Substitutions in a nanobody designed against the toxin RelE

The site on RelE, a bacterial addiction module toxin, posed a mixed chemical problem: a binder had to cover nonpolar side chains while accommodating exposed backbone groups and nearby charges of both signs. All structures and binding outcomes described here were computed, and none was measured.

Target sequence: MMYRVDSIEHFEREAKRLKKKFPSLKEEINRLIDSLEKDPFQGAAMRDGFYKIRLGIKSKGKGKRGGARVITCVKVVAETVFLVSIYDKSEQSDIADSELTRLLTELP

Starting nanobody: QLQLVESGGGLVQAGGSLRLSCTASGSTYNSGWFRQGPGKEREFVAYISSSGRSPYYADSVKGRFTISRDNAKNTLYLQMNSLKSEDTAVYYCAAVERGSGYFNVWGKGTRVTVSS

Backbone model:
């Protein structure tokens, strides 16, 4: 089974910033995208079809823990995973419930 | 409102089997199972299409678990074989209501404990 993986503009802005900070992140995101096509429900299930995925960042070094978090929304009927948000765990411990509510309005 | 009720959880020895059931109060579209282990976040286990023809499994359970449904009874099943201690969790039935695009209805869960 193969899901389409798409992204929203919010995710693209956040990813662009983090890719500048962490050079390895582009490849790590690409590998995640490939895996999501086959395993769309990765991570911790949240509300409204959102999932939170832990993503390692090699350029952060071994002494730095947490990596990044990627928030997805899985539209099961459409067989599509949307990349919705990405954040550096060291900058942000979790995503606020109010932010998830806001991000629902940005989904197609 | 659509309601989901799980049953069939219990204590089982490692290597054993259990069959979980989930009865819906009405018809559902895609349906599935999630689980939450002690100290862990809720994770996907399996789902099946509305027709019952297209199952999908998390890698951690593939080959050991089988999802199925009986639409005449509005019932979803999870046959769990070769159980391991890491399968210990509360198992939640989840469903897509007609008109929804994602898993929006959840049961209260049934506890599965796998002992050595």
């Amino acid at each position: 089974m193969m899901y389409r993986v798409d992204s929203i503009e919010h995710f693209e802005r956040e990813a662009k910033r983090l890719k500048k900070k962490f050079p390895s992140l582009k490849e790590e995101i690409n590998r995640l995208i490939d895996s999501l096509e086959k395993d769309p429900f990765q991570g911790a299930a949240m509300r409204d079809g959102f999932y939170k995925i832990r993503l390692g960042i090699k350029s952060k070094g071994k002494g730095k823990r947490g990596g990044a978090r990627v928030i997805t929304c899985v539209k099961v009927v459409a067989e599509t995973v949307f990349l919705v948000s990405i954040y550096d765990k060291s900058e942000q411990s979790d995503i606020a419930d109010s932010e998830l509510t806001r991000l629902l309005t940005e989904l197609p | 409102q659509l309601q989901l009720v799980e049953s069939g959880g219990g204590l089982v020895q490692a290597g054993g089997s259990l069959r979980l059931s989930c009865t819906a109060s009405g018809s559902t579209y895609n349906s599935g199972w999630f689980r939450q282990g002690p100290g862990k976040e809720r994770e996907f286990v399996a789902y099946i299409s509305s027709s019952g023809r297209s199952p999908y499994y998390a890698d951690s359970v593939k080959g050991r678990f089988t999802i199925s449904r009986d639409n005449a009874k509005n019932t979803l099943y999870l046959q769990m074989n070769s159980l391991k201690s890491e399968d210990t969790a509360v198992y939640y039935c989840a469903a897509v209501e007609r008109g929804s695009g994602y898993f929006n209805v959840w049961g209260k869960g049934t506890r599965v404990t796998v002992s050595s």

Residues are numbered sequentially along each chain, not by an antibody convention. In the starting model, binder Phe44, Tyr47 and Phe103 gathered around target Phe41, while binder Arg42 and Gly101 formed backbone hydrogen bonds with the target. Each design altered the binder and was compared with the baseline, the best design up to that point.

With arginine in place of Tyr56, predicted affinity stayed about the same. Both residues hydrogen-bonded to the backbone of target Lys38. Arginine exchanged packing against target Pro40 for a bond to the backbone of target Met1, apparently an even trade, and tyrosine was retained.

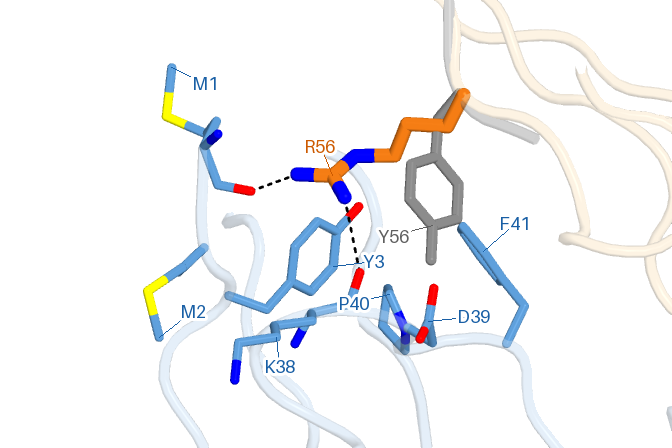
Arginine (orange) in place of Tyr56 (gray), with target residues in blue, including Met1, Lys38 and Pro40. These views use one predicted model apiece and draw its polar contacts as dashes; the text goes by what most predictions agree on, which may be fewer bonds.

The design with arginine in place of Tyr102 was predicted to perform far worse than the baseline. Tyrosine had rested against target Asp48 and Gly49, whereas arginine could not be placed reliably. A nearby acid was evidently not enough to make a positive charge suitable here.

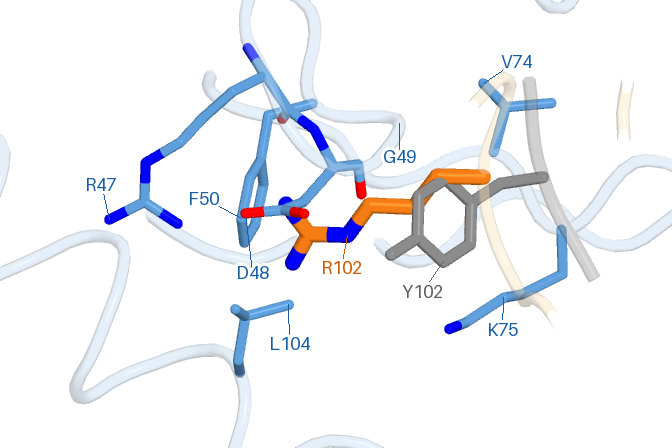
Arginine in place of Tyr102, overlaid on the earlier pose near target Asp48 and Gly49.

Tryptophan in place of Tyr47 was a probable impairment. Tyrosine had hydrogen-bonded to target Tyr3 and packed against target Phe41 and Val76. The position of tryptophan was uncertain, but its greater bulk and lack of a hydroxyl may both have counted against it.

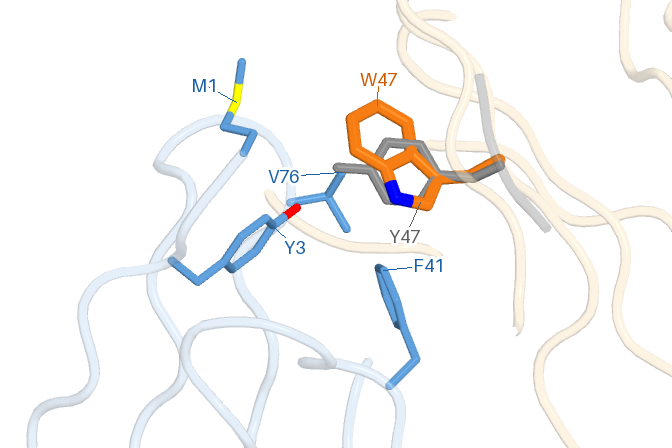
Tryptophan in place of Tyr47, near target Tyr3, Phe41 and Val76.

For lysine in place of Tyr102, the prediction was, in short, far worse. Lysine found no well-defined position to replace the ring's contacts with target Asp48 and Gly49. Together with the arginine result, this suggested that flexible cations suited this spot poorly.

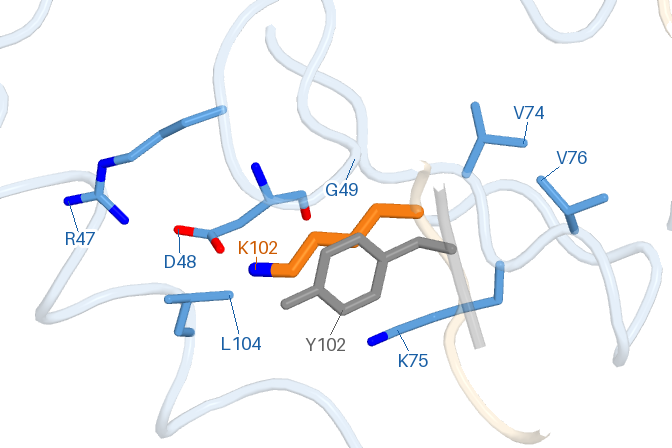
Lysine in place of Tyr102, overlaid on the earlier pose near target Asp48, Gly49 and Lys75.

With isoleucine in place of Asn30, modelled binding surpassed the baseline. Asparagine had packed against target Val76 alone, while isoleucine also reached target Val77. A branched hydrocarbon plausibly matched these valines better than a polar amide, and the substitution was carried forward.

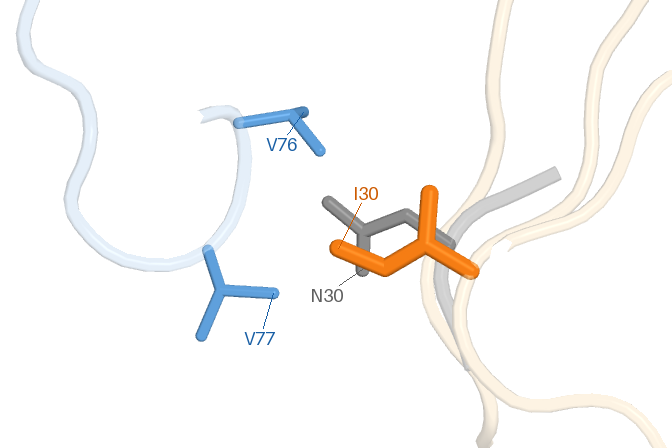
Isoleucine in place of Asn30, beside target Val76 and Val77.

Leucine in place of Tyr102 left predicted affinity essentially as it was. It preserved the packing against target Asp48 and Gly49 but lost the hydrogen bond that tyrosine made to Asp48 in this baseline. Elsewhere, binder Asn104 and Trp106 gained contacts with that aspartate, and binder Arg42 bonded to the backbone of target Met46. An uncharged packing group thus seemed sufficient, although these gains may have compensated. Tyrosine stayed.

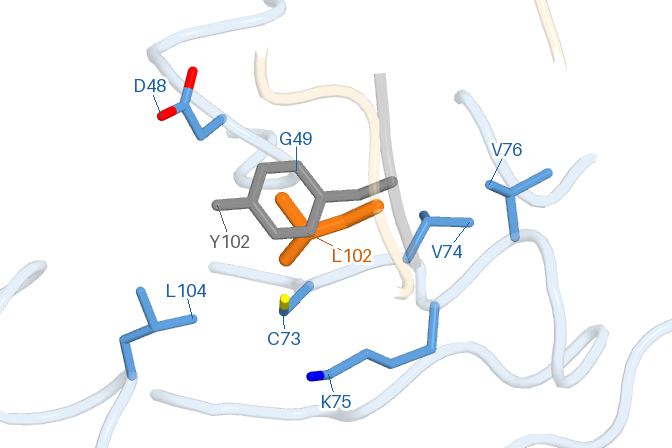
Leucine in place of Tyr102, near target Asp48 and Gly49.

With aspartate in place of Gly101, predicted affinity rose. Glycine had offered only backbone hydrogen bonds to target Val76 and Val77. Aspartate kept the backbone pairing with Val76, bonded to the target backbone at Val76, Val77 and Ala78, and packed against target Lys75 and Val77. A carboxylate can accept bonds from several backbone amides in a loop, which may have outweighed the lost contacts of binder Ile30 with target Val77 and binder Tyr56 with target Phe41. This design became the baseline.

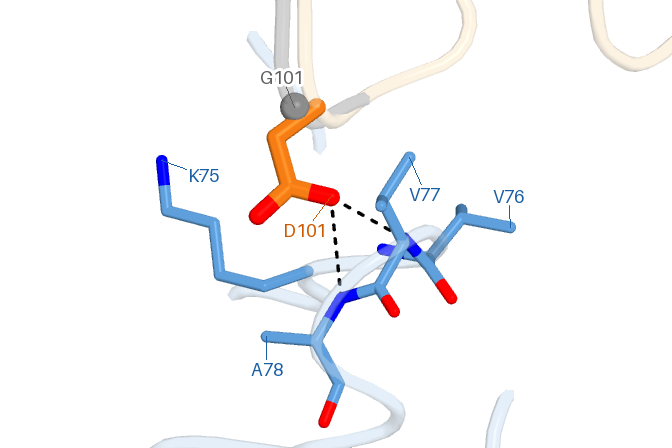
Aspartate in place of Gly101, beside target Lys75, Val76, Val77 and Ala78.

The design with aspartate in place of Tyr47 and leucine in place of Ser100 performed far worse than the baseline in the predictions. Aspartate lost the bond to target Tyr3 and the packing against target Phe41 and Val76, merely grazing Phe41. Leucine, like serine, hardly reached target Val77. Loss of the ring was the likelier cause, though neither substitution was tested alone.

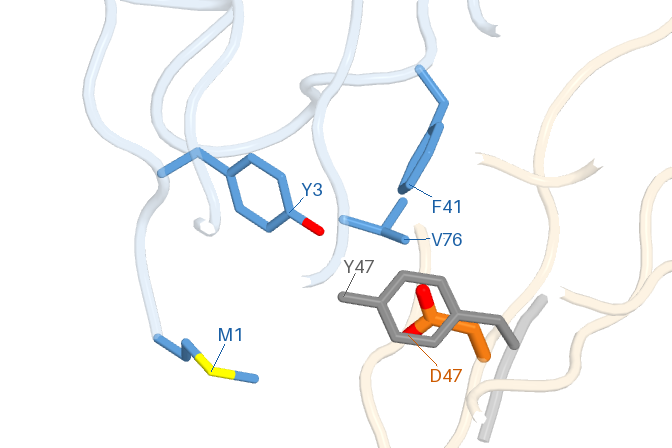
Aspartate in place of Tyr47, near target Tyr3, Phe41 and Val76.

Alanine in place of Ser100 was computed to be about neutral and was not retained. Both residues only brushed target Val77, suggesting that the serine hydroxyl contributed little.

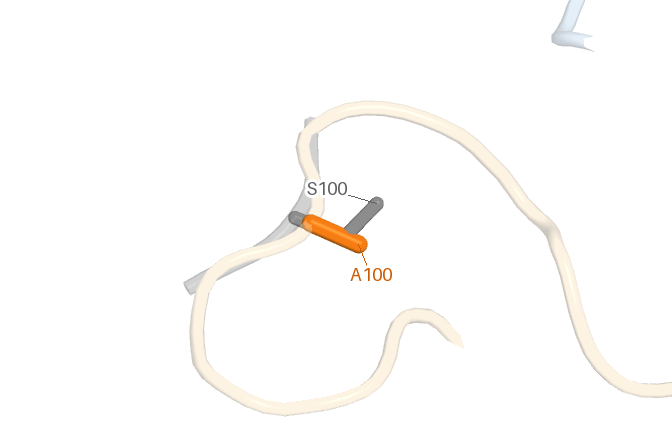
Alanine in place of Ser100, with no target residue close enough to be drawn.

For asparagine in place of Tyr102 together with tyrosine in place of Phe103, the computed verdict was much worse. The original rings had covered target Asp48 and Gly49, and target Phe41 and Val76, respectively, and neither replacement could be located with confidence. Reduced packing at 102 or a hydroxyl pressed against nonpolar surface at 103 could have been responsible.

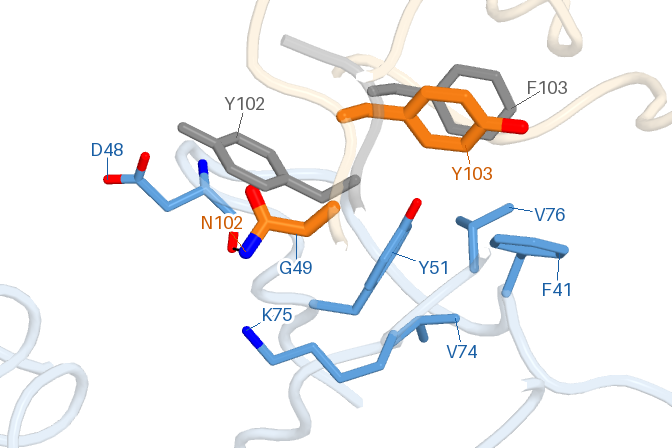
Asparagine in place of Tyr102 and tyrosine in place of Phe103, near target Phe41, Asp48, Gly49 and Val76.

With threonine in place of Pro55, predicted binding exceeded that of the baseline, and the substitution was kept. Neither residue touched the target consistently, so the contacts did not explain the gain.

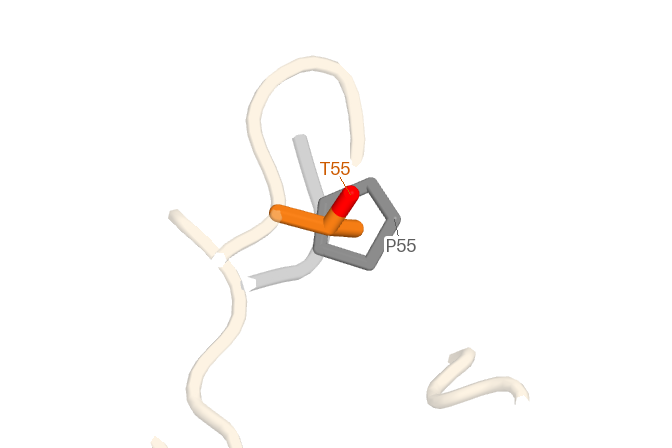
Threonine in place of Pro55, with no target residue near enough to show.

Glutamine in place of Tyr29, combined with tyrosine in place of Ser100, improved predicted affinity. Packing against target Val77 dwindled to a marginal contact at position 29 and remained marginal at 100, while binder Tyr102 lost its hydrogen bond to target Asp48. These changes offered no explanation, and neither substitution could be credited alone. Both entered the baseline.

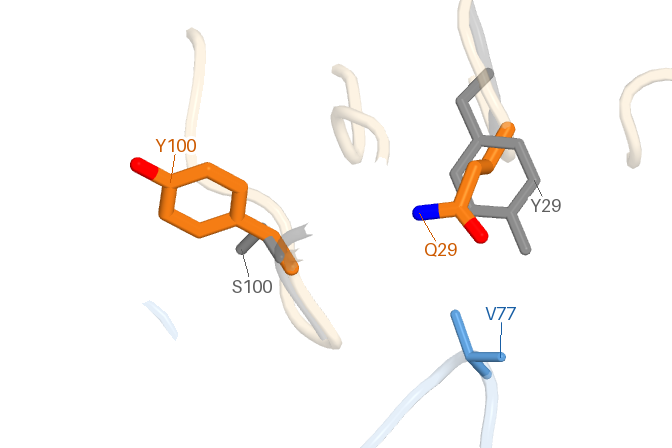
Glutamine in place of Tyr29 and tyrosine in place of Ser100, with target Val77.

With asparagine in place of Asp101, predicted affinity fell. The amide made the same contacts along the target from Lys75 to Ala78, so the difference may have lain in charge. A carboxylate generally accepts stronger hydrogen bonds and could also have been attracted to target Lys75.

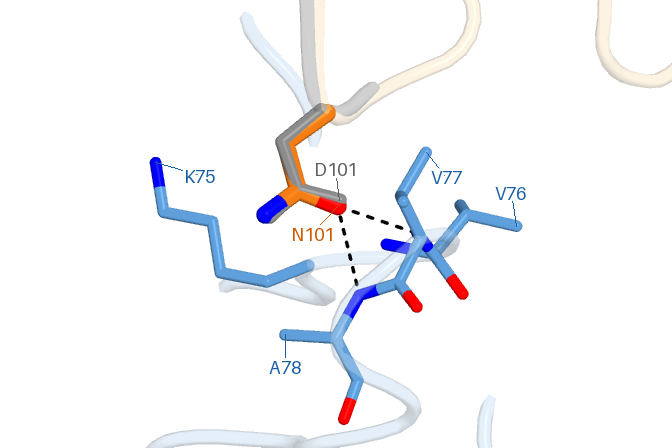
Asparagine in place of Asp101, beside target Lys75 through Ala78.

The design with tryptophan in place of Tyr47 and glutamine in place of Asn104 was expected to perform far below the baseline. Tryptophan retained contact with target Val76 but lost target Tyr3 and Phe41, and binder Ile30 no longer packed against that valine. Neither residue at 104 made a lasting contact. The result agreed with the earlier tryptophan design, although its greater size could not be assigned to either substitution.

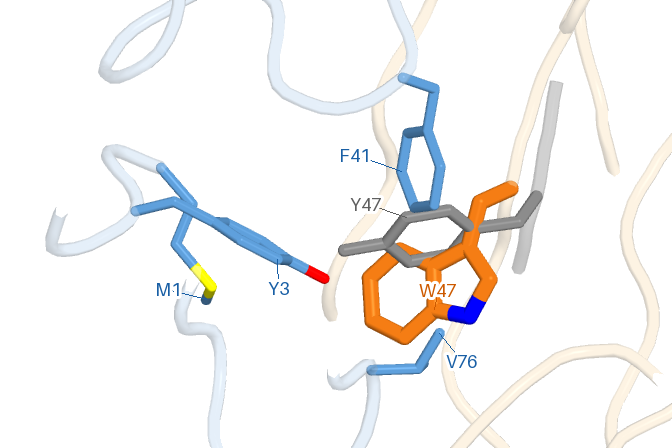
Tryptophan in place of Tyr47, with target Met1, Tyr3, Phe41 and Val76.

Lysine in place of Tyr56 made little predicted difference and was not adopted. Tyrosine had bonded to the backbone of target Lys38 and lain against target Lys38, Pro40 and Phe41. Lysine instead bonded to the backbone of target Met1 and packed against target Tyr3 and Pro40. As with arginine, one set of contacts appeared to stand in for another.

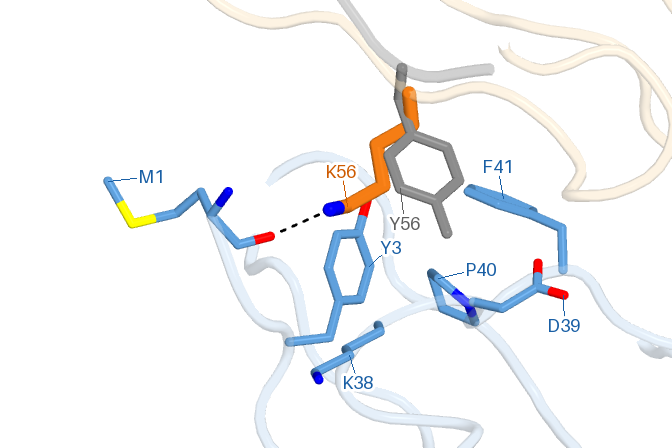
Lysine in place of Tyr56, near target Met1, Tyr3, Lys38 and Pro40.

The prediction for glutamate in place of Gln29 was, in a word, neutral. A faint contact with target Val77 disappeared, and binder Tyr102 regained its hydrogen bond to target Asp48 without evident benefit. Glutamine remained.

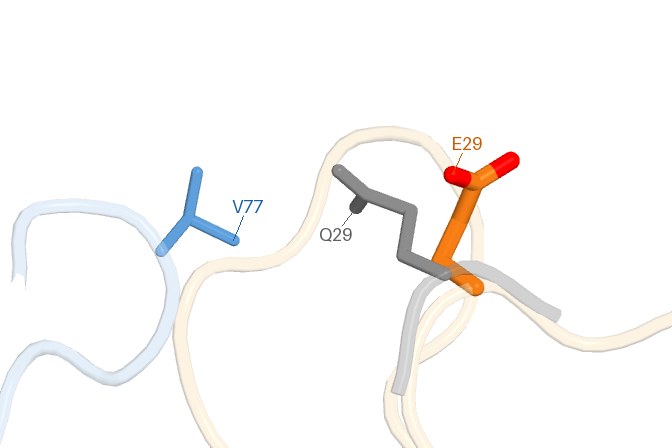
Glutamate in place of Gln29, with target Val77.

With lysine in place of Gln29 and asparagine in place of Asp101, modelled binding fell far short of the baseline. Asparagine again preserved the contacts from target Lys75 to Ala78, while lysine had no stable partner on the target. Because asparagine alone had cost less, lysine appeared to add a penalty in this pairing, perhaps an electrostatic one.

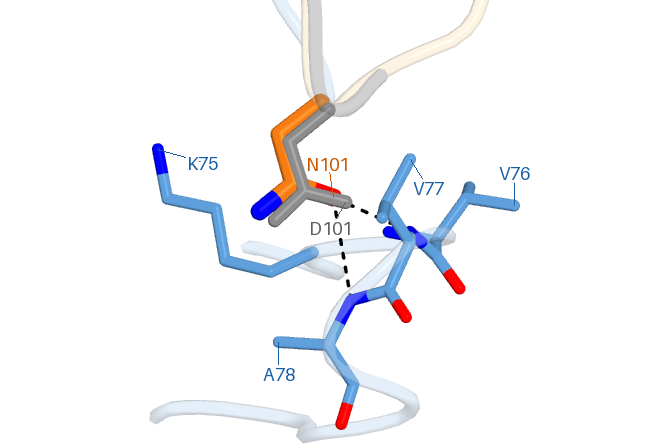
Asparagine in place of Asp101, with target Lys75, Val76, Val77 and Ala78.

Aspartate in place of Gln29 left computed affinity about where it was, and the baseline stood. Like glutamate, it gave up only a glancing contact with target Val77, which apparently mattered little.

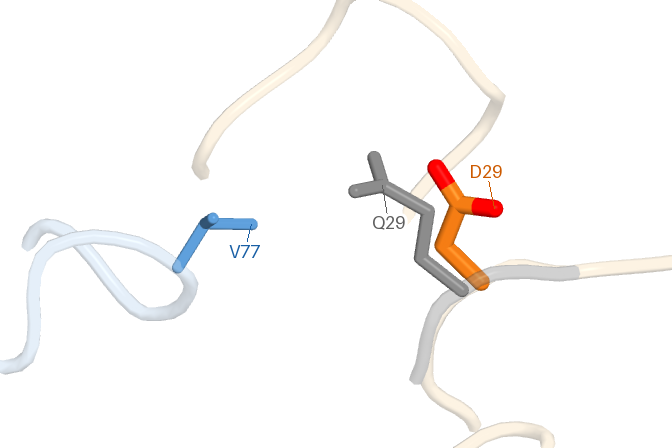
Aspartate in place of Gln29, with target Val77.

The best design overall carried Gln29, Ile30, Thr55, Tyr100 and Asp101. It was predicted to bind far better than the starting nanobody, and its interface was modelled with confidence.

Final nanobody: QLQLVESGGGLVQAGGSLRLSCTASGSTQISGWFRQGPGKEREFVAYISSSGRSTYYADSVKGRFTISRDNAKNTLYLQMNSLKSEDTAVYYCAAVERGYDYFNVWGKGTRVTVSS

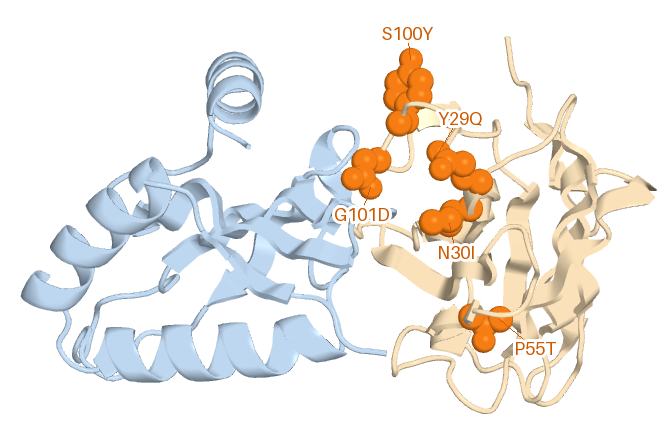
The final complex, with the target in pale blue, the binder in pale orange and the side chains that differ from the start as orange spheres.

Taken together, the predictions favored a binder that covered target Phe41 and Val76 with Tyr47 and Phe103, added a branched nonpolar residue at position 30, and presented aspartate at 101 to the target backbone from Val76 to Ala78. Binder position 102 suited a sizeable uncharged side chain, either tyrosine or leucine. Binder Phe34, Glu41, Arg42 and Phe44 also contacted the target but were never varied. Position 56 accepted tyrosine, arginine or lysine, while Thr55 and the pairing of Gln29 with Tyr100 were favored for unclear reasons. The predictions disfavored cations at 102, tryptophan at 47 and loss of the carboxylate at 101, along with the paired substitutions that introduced Asp47, Lys29, or Asn102 and Tyr103 into the binder.